# Substitutions in a minibinder against a Tat pathway signal protein

The starting design was a 73-residue minibinder directed at a Tat pathway signal protein from Gammaproteobacteria, whose sequence here may represent a single domain.

Target sequence: MTTRRNLLAGAALTPLLPLVARAAVADAAPFTASKLVYITPLKSNGEESRCKAEVWFGWHEGSCYVVTQADAWRAQAVRQGLTRARLWVGEFGIWTDSDDAFRTAPEHMATASLVTDADLHGAVLEAMGPKYTEEGWGTWGNRFRTGLADGDRVMLRYRLDALQSTQTVVR

Starting binder: MKEKEIDYKKFKKELKKFVKDFKKKNGKDYDKFEKEFSQFLRRFLKSQGIKKLPPPERNDFREYAFDQLELEE

Co-folded model of the target and the binder:
């Protein structure tokens, strides 16, 4: 007797386990190693805004922090509730000269907020110092500290989302 | 602690002319403005003997330039 047993009814695999998504804090190594973050806030319709820049940042307790002029469009947008942004980390040069090379790095979605806590300002600036020592931190660290203290500058916190490439695990 | 001093008054004067000429040709084409402003800034820095700016200073100048583009005439 010959039996044909070549069937795998493996179709019901996908909906099985509601594993907690592999929502990871973004791989921190690029944020620690790299000096630049490429940021574009999103418009309310989800499209990228015209505000596109590569900037210095603080990496502190899993969030990316940026100091900017208080009246900058980026800061005003956050005050008005436009808080979503895309981020890429790496050293790809000036945004407009990069041929979008920064987009080959992992994309991070983030929610921006204003940081008004002076102790947190100090902690972020302290975390930034070692990274930018050879890049003019003596001058710019002081400008950031003074500007945050007198209100000419604000600090934005970009809290990263979990990675959206979570695989819904089959049971 | 070296400070690279930009002639801010000259920058503003040349930027104002650049923005005026740009608007005349292109209106408020933001993508084109971003590229042409980068070229303008590079030329300006070269004329000042400055090779490049730290990113925070570049971003401050970029924000100022876009504000000038938005001004009513």

All structures and outcomes below came from prediction, and none was measured at the bench.

The binder's second helix lay against target Arg50, Thr96 and Asp97. Three consecutive binder prolines, Pro54 to Pro56, led into the third helix and covered a hydrophobic patch of target Leu36, Trp56, Trp140 and Phe144. Further along, binder Asp60 and Glu70 formed salt bridges with target Arg153 and Arg50, respectively.

All substitutions were in the binder. Each mutant was built from and compared with the parent, meaning the best design up to that point.

## 1. Glu57→Val and Phe66→Leu

Glu57→Val with Phe66→Leu underperformed in silico and was dropped. In the parent's third helix, Glu57 rested on target Trp140 and Phe66 on target Arg50. The mutant could not be placed reliably. Valine's poor fit in helices or the loss of the aromatic ring could have been responsible.

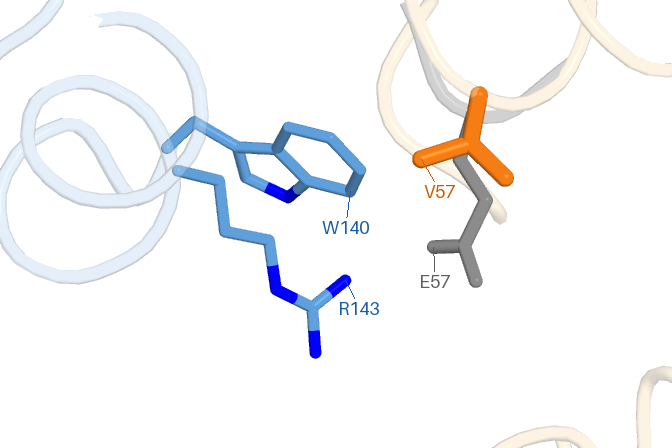
Glu57→Val near target Trp140 and Arg143, with the old side chain in gray, the new one in orange and target residues in blue. Dashes in these pictures mark polar contacts in a single prediction; the text goes by what most predictions agree on, which may be fewer bonds.

## 2. Pro55→Ala

Pro55→Ala was predicted to stabilize the complex, and this mutant became the parent. At the start of the third helix, proline had touched target Leu36 and Trp56, whereas alanine kept only Trp56. Binder Asn59 traded its contact with target Val55 for a hydrogen bond to the backbone of target Glu54, while binder Arg62 and Phe66 each lost a contact. Removing the rigid ring may have let the helix settle more favorably.

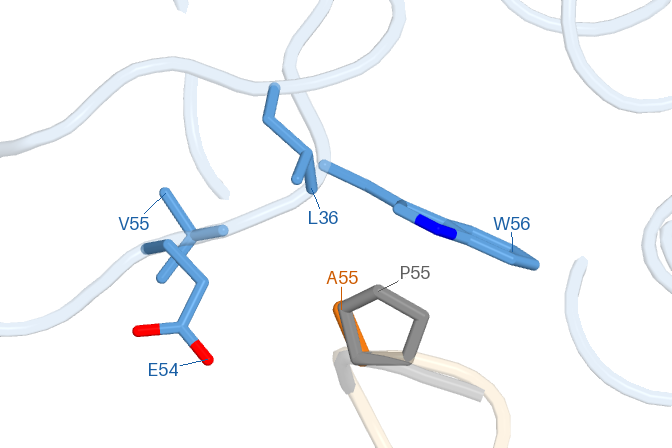
Pro55→Ala beside target Leu36, Glu54, Val55 and Trp56.

## 3. Ser38→Asp

With Ser38→Asp, predicted binding was reduced, so serine stayed. This second-helix residue had hydrogen-bonded to target Thr96, which aspartate merely touched. The lost bond probably mattered, and a negative charge near target Asp97 may have added to the cost.

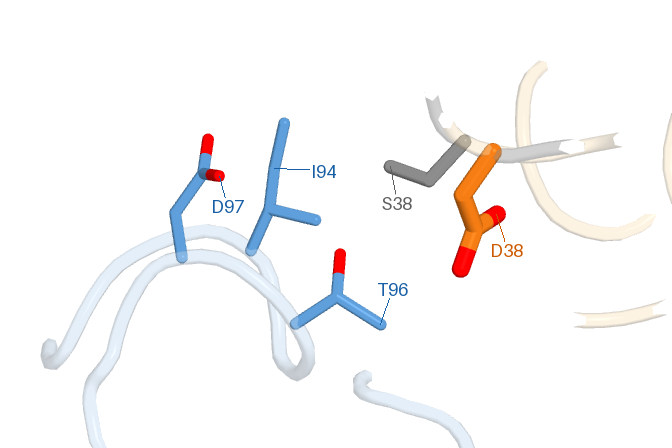
Ser38→Asp with target Ile94, Thr96 and Asp97.

## 4. Asn59→Leu

The Asn59→Leu mutant was expected to be a much weaker binder and was set aside. Asparagine had tied the third helix to the backbone of target Glu54, in a strand. Leucine's side chain cannot make hydrogen bonds, which may explain why no dependable binding arrangement emerged.

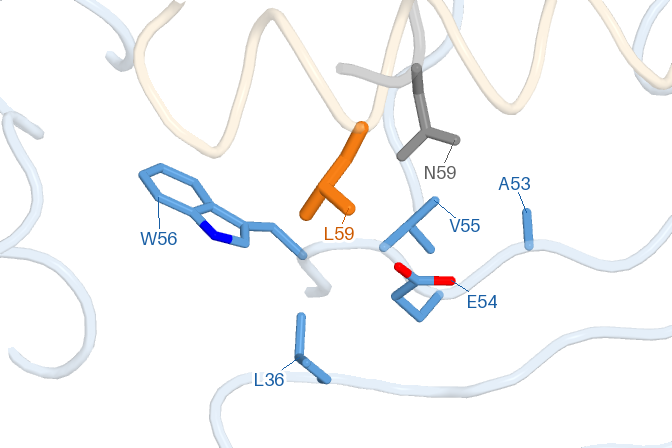
Asn59→Leu near target Leu36, Ala53, Glu54, Val55 and Trp56.

## 5. Glu57→Leu

Glu57→Leu was predicted to destabilize the complex and was not kept. Both side chains lay on target Trp140, but binder Pro54 lost its contact with that ring. Binder Arg62 gained packing on target Ala53 and a salt bridge to target Glu54, apparently without compensating. Greater hydrophobicity alone did not seem to serve position 57.

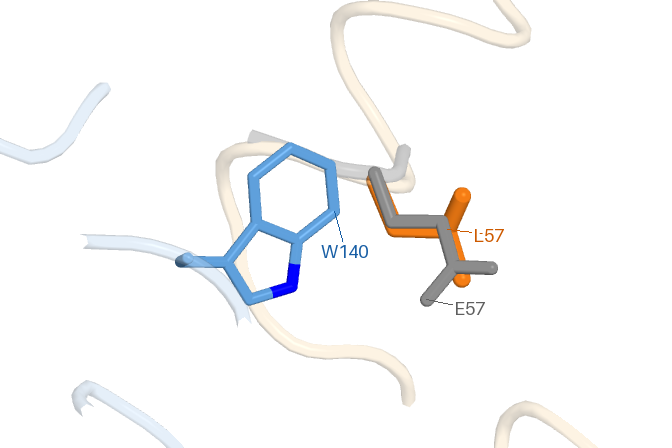
Glu57→Leu against target Trp140.

## 6. Arg42→His, Pro54→Val and Glu57→Ile

Together, Arg42→His, Pro54→Val and Glu57→Ile greatly reduced predicted binding, and the parent stood. Histidine, shorter and mostly neutral, lost the salt bridge from the second helix to target Asp97. In the loop, Val54 touched only target Trp56, where proline had also reached Trp140. Ile57 stayed on target Trp140. The losses seemingly outweighed new contacts, including a salt bridge from binder Glu63 to target Arg74, but no single substitution could be blamed.

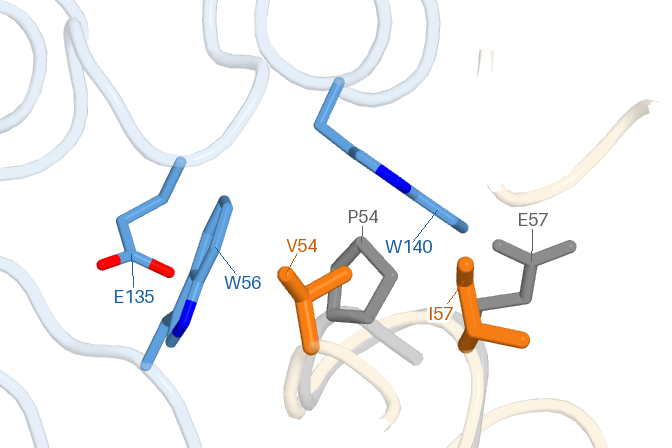
Pro54→Val and Glu57→Ile with target Trp56, Glu135 and Trp140.

## 7. Ala55→Ile, Glu57→Val and Arg62→Glu

The mutant carrying Ala55→Ile, Glu57→Val and Arg62→Glu underperformed badly in silico and was discarded. Ala55 and Glu57 had met target Trp56 and Trp140, respectively, while Arg62 only grazed target Arg50, Cys51 and Lys52. The mutant's placement was uncertain. Two β-branched residues may have strained the start of the helix, or the reversed charge may have been repelled by target Glu54.

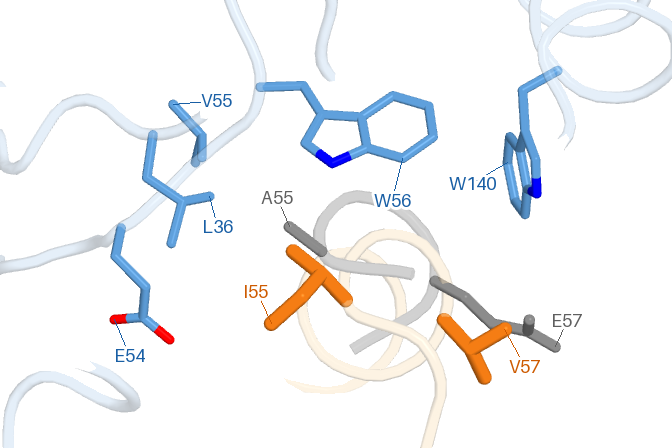
Ala55→Ile and Glu57→Val near target Leu36, Glu54, Val55, Trp56 and Trp140.

## 8. Glu34→Gln and Glu57→His

Glu34→Gln with Glu57→His was expected to give a stronger binder, and both were carried forward. Glu34, in the second helix, had only brushed target Lys52 and Thr96. Glutamine, whose amide can donate a hydrogen bond, engaged the Lys52 backbone and packed against Thr96. His57 kept the contact with target Trp140, now through a small polar ring. Binder Arg62 also paired with target Glu54, and binder Phe66 returned to target Arg50. Either substitution, or both, could have produced the gain.

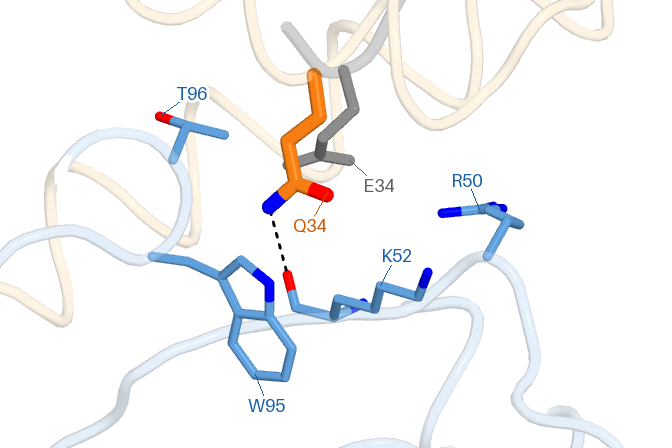
Glu34→Gln beside target Arg50, Lys52, Trp95 and Thr96.

## 9. Ala55→Gly and Pro56→Ser

Ala55→Gly and Pro56→Ser were predicted to destabilize the complex severely, and neither was retained. Ala55 had touched target Trp56, and Pro56 had nestled among target Trp56, Trp140 and Phe144. No trustworthy arrangement was found for the mutant. The pair removed nonpolar surface and loosened the backbone, both plausibly costly on an aromatic patch.

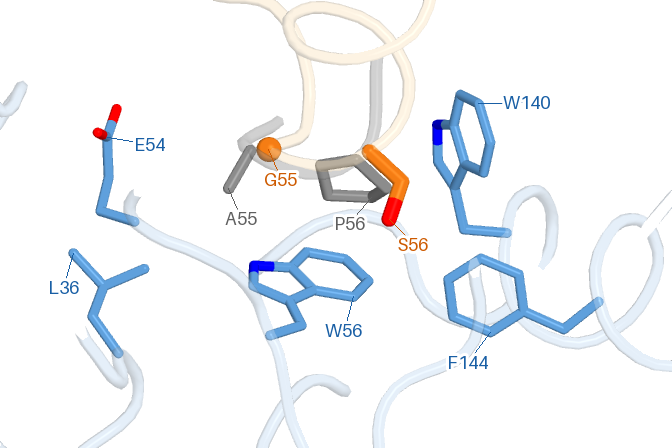
Pro56→Ser and Ala55→Gly, with the mutant laid onto the parent's pose, near target Leu36, Glu54, Trp56, Trp140 and Phe144.

## 10. Tyr30→Gly and Asp60→Thr

Predicted binding fell sharply with Tyr30→Gly and Asp60→Thr, so the parent remained. Tyr30 had leaned on target Arg50 from the second helix. Asp60 had packed against target Gln69 and Trp140 while pairing with Arg153. The mutant, which could not be positioned with confidence, lacked both the ring and the charge, and their separate costs were unresolved.

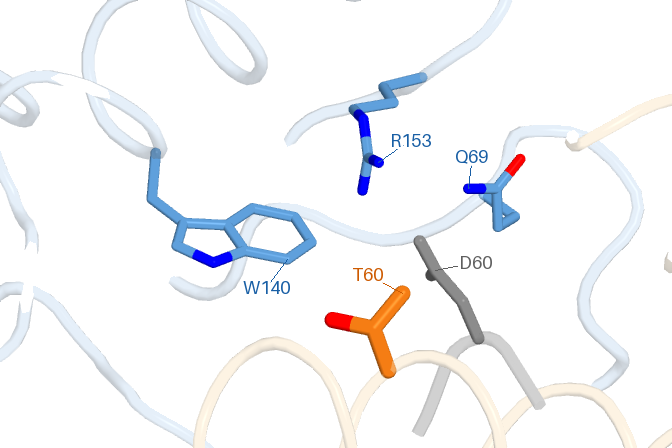
Asp60→Thr with target Gln69, Trp140 and Arg153.

## 11. Asp60→Phe

Asp60→Phe alone was expected to make a far weaker binder and was rejected. Phenylalanine could not replace the salt bridge to target Arg153 and may have crowded target Gln69 and Trp140. Again no reliable placement emerged. Together with the threonine mutant, this suggested that the site favored a small acidic side chain.

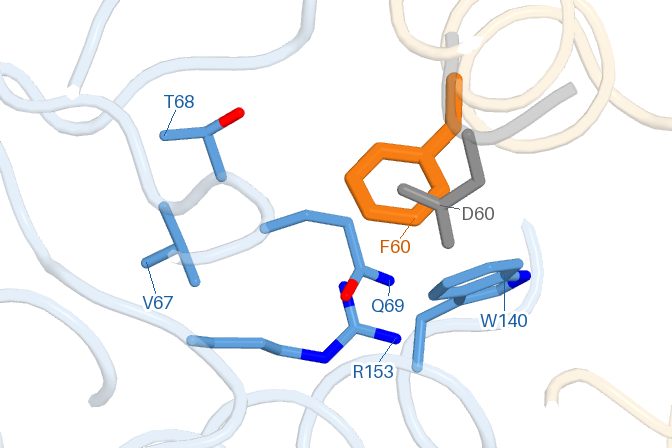
Asp60→Phe among target Val67, Thr68, Gln69, Trp140 and Arg153.

## 12. Glu63→Asn

Glu63→Asn underperformed by a wide margin in silico, leaving the parent in place. From the third helix, glutamate had touched target Ala72 and hydrogen-bonded to the backbone of target Trp73. The mutant sat differently, with Asn63 against target Ala53 and hydrogen-bonded to target Trp95 and the Glu54 backbone. In this background, the shorter side chain apparently did not hold the original arrangement.

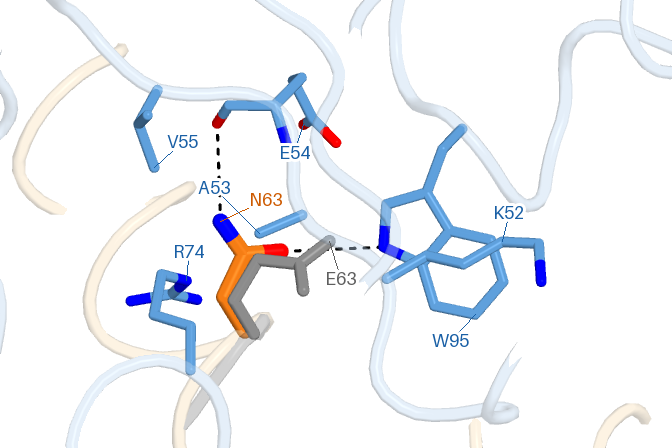
Glu63→Asn, with the parent laid onto the mutant's pose, near target Lys52, Ala53, Glu54, Val55, Arg74 and Trp95.

## 13. Pro54→Glu and Glu63→Ala

Pro54→Glu plus Glu63→Ala was predicted to destabilize the complex greatly and went no further. The first put a charge where proline had covered target Trp56 and Trp140. The second removed the group that bonded to the backbone of target Trp73. Either might explain why the mutant had no well-defined position on the target.

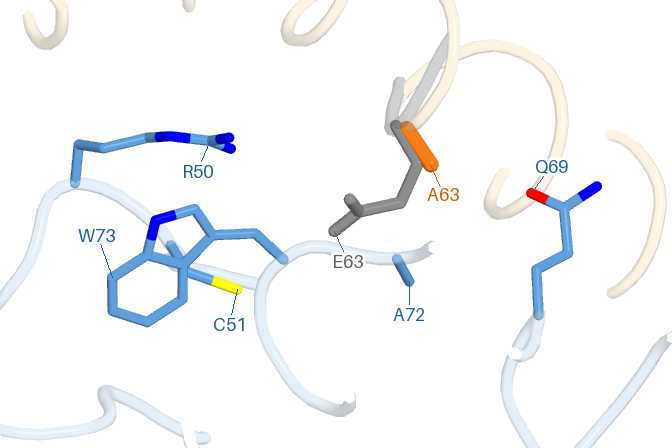
Glu63→Ala, with the mutant laid onto the parent's pose, near target Arg50, Cys51, Gln69, Ala72 and Trp73.

## 14. Gln34→Tyr, Lys52→Tyr and His57→Trp

With Gln34→Tyr, Lys52→Tyr and His57→Trp, predicted binding was much reduced, and all three were dropped. Tyr34 packed on target Trp95 and Thr96 but gave up the hydrogen bond to the backbone of target Lys52. The binder's own loop position 52 made no lasting contact before or after. Trp57 still met target Trp140, while binder Pro54 came away from target Trp56. The larger rings may have disturbed the fit.

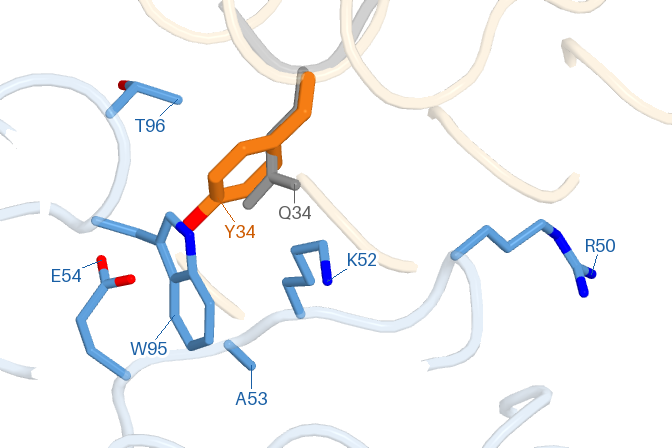
Gln34→Tyr with target Arg50, Lys52, Ala53, Glu54, Trp95 and Thr96.

## 15. Arg42→Lys, Glu63→Asn and Asp67→Leu

The combination of Arg42→Lys, Glu63→Asn and Asp67→Leu outperformed the parent in silico and replaced it. Lys42 preserved the salt bridge to target Asp97. Asn63 stayed on target Ala72 and hydrogen-bonded to target Gln69 and Asp71 instead of the Trp73 backbone. One helical turn on, Asp67 had sat close to the like charge of target Asp71, which Leu67 only skimmed. Binder Pro54 lost contact with target Trp140, as did binder Phe66 with target Arg50.

Because Glu63→Asn had fared poorly alone, its effect evidently depended on its companions. Relief of the repulsion at position 67 was a plausible contributor, though it was never tested separately.

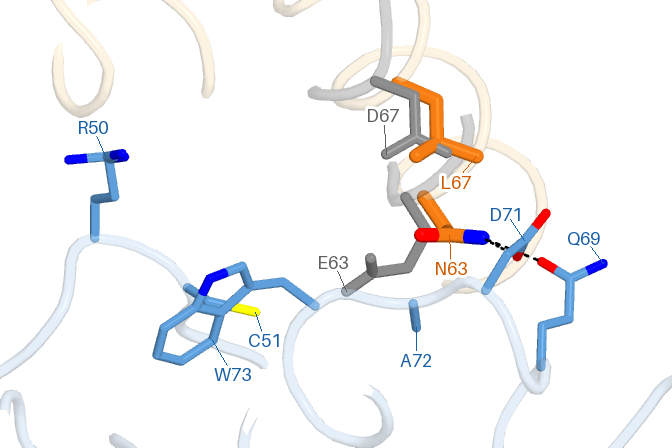
Glu63→Asn and Asp67→Leu near target Arg50, Cys51, Gln69, Asp71, Ala72 and Trp73.

## 16. Lys4→Leu

Lys4→Leu left predicted binding essentially unchanged, and lysine was retained. Neither side chain made a persistent target contact from the binder's N-terminal loop, which probably explained the indifference.

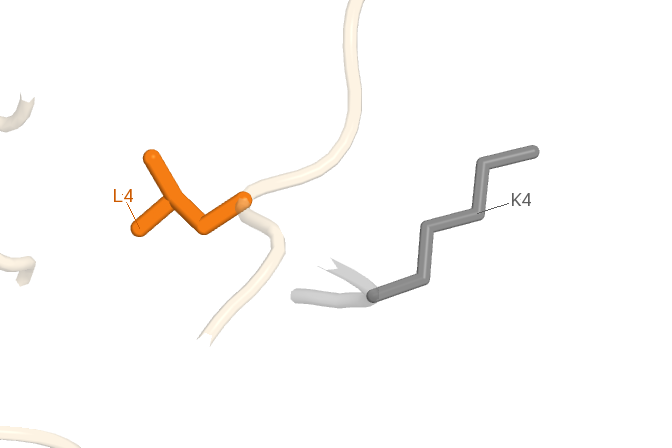
Lys4→Leu, with the parent laid onto the mutant's pose and no target residue close enough to be drawn.

## 17. Gln39→Lys and Arg58→Leu

Gln39→Lys with Arg58→Leu performed about as well as the parent in silico and was not adopted. Position 39, in the second helix, had no stable target partner either way. Leu58 kept arginine's packing on target Ile94 but lost its salt bridge to target Glu54. Binder Pro54 and Ala55 picked up contacts with target Trp140 and Trp56, respectively, and the backbone hydrogen bond from binder Gln34 moved from target Lys52 to Arg50. Gains and losses may have balanced.

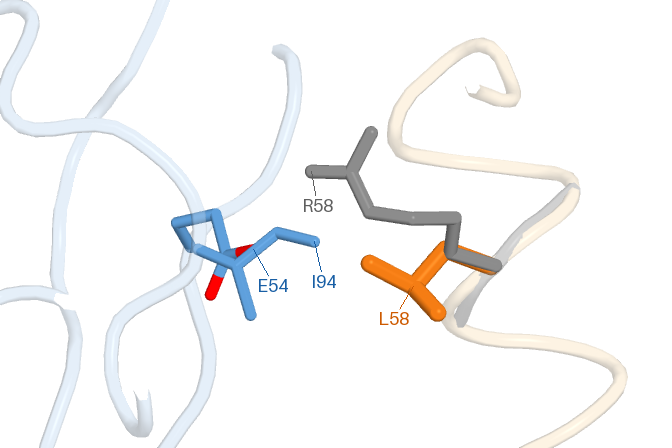
Arg58→Leu beside target Glu54 and Ile94.

## The best design

The best design was mutant 15, which carried Glu34→Gln, Arg42→Lys, Pro55→Ala, Glu57→His, Glu63→Asn and Asp67→Leu. It was expected to be a much stronger binder than the starting design, and its interface was predicted with confidence.

Final binder: MKEKEIDYKKFKKELKKFVKDFKKKNGKDYDKFQKEFSQFLKRFLKSQGIKKLPAPHRNDFRNYAFLQLELEE

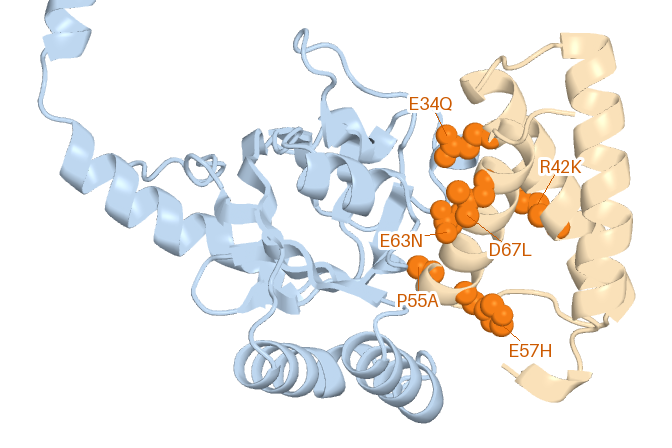
The whole final complex, with the target in pale blue, the binder in pale orange and side chains that differ from the start as orange spheres.

## What the predictions favored

On the target's aromatic patch of Trp56, Trp140 and Phe144, the predictions favored compact binder residues: Pro54, Ala55 and Pro56, followed by His57. Mutants with valine, leucine, isoleucine or tryptophan at 57 all underperformed, though only leucine was tested alone.

Around that patch, they favored specific polar partners. Binder Asp60 paired with target Arg153, Asn59 bonded to the target Glu54 backbone, and Ser38 bonded to target Thr96, each supported by a single substitution. Evidence from combined substitutions pointed to glutamine at 34 for the target Lys52 backbone, a positive residue at 42 for target Asp97, and an uncharged one at 67 beside target Asp71. Asn63 was favored only alongside Lys42 and Leu67. Binder Tyr30 on target Arg50 and salt bridges from binder Glu3, Asp31, Arg58 and Arg62 completed the modelled interface, although the bridge from 58 appeared dispensable.

The predictions argued against replacing the polar anchors at 59 and 60 with hydrophobic residues, placing acids near target Asp71 or Asp97, and making the segment from 54 to 56 more flexible and polar at once.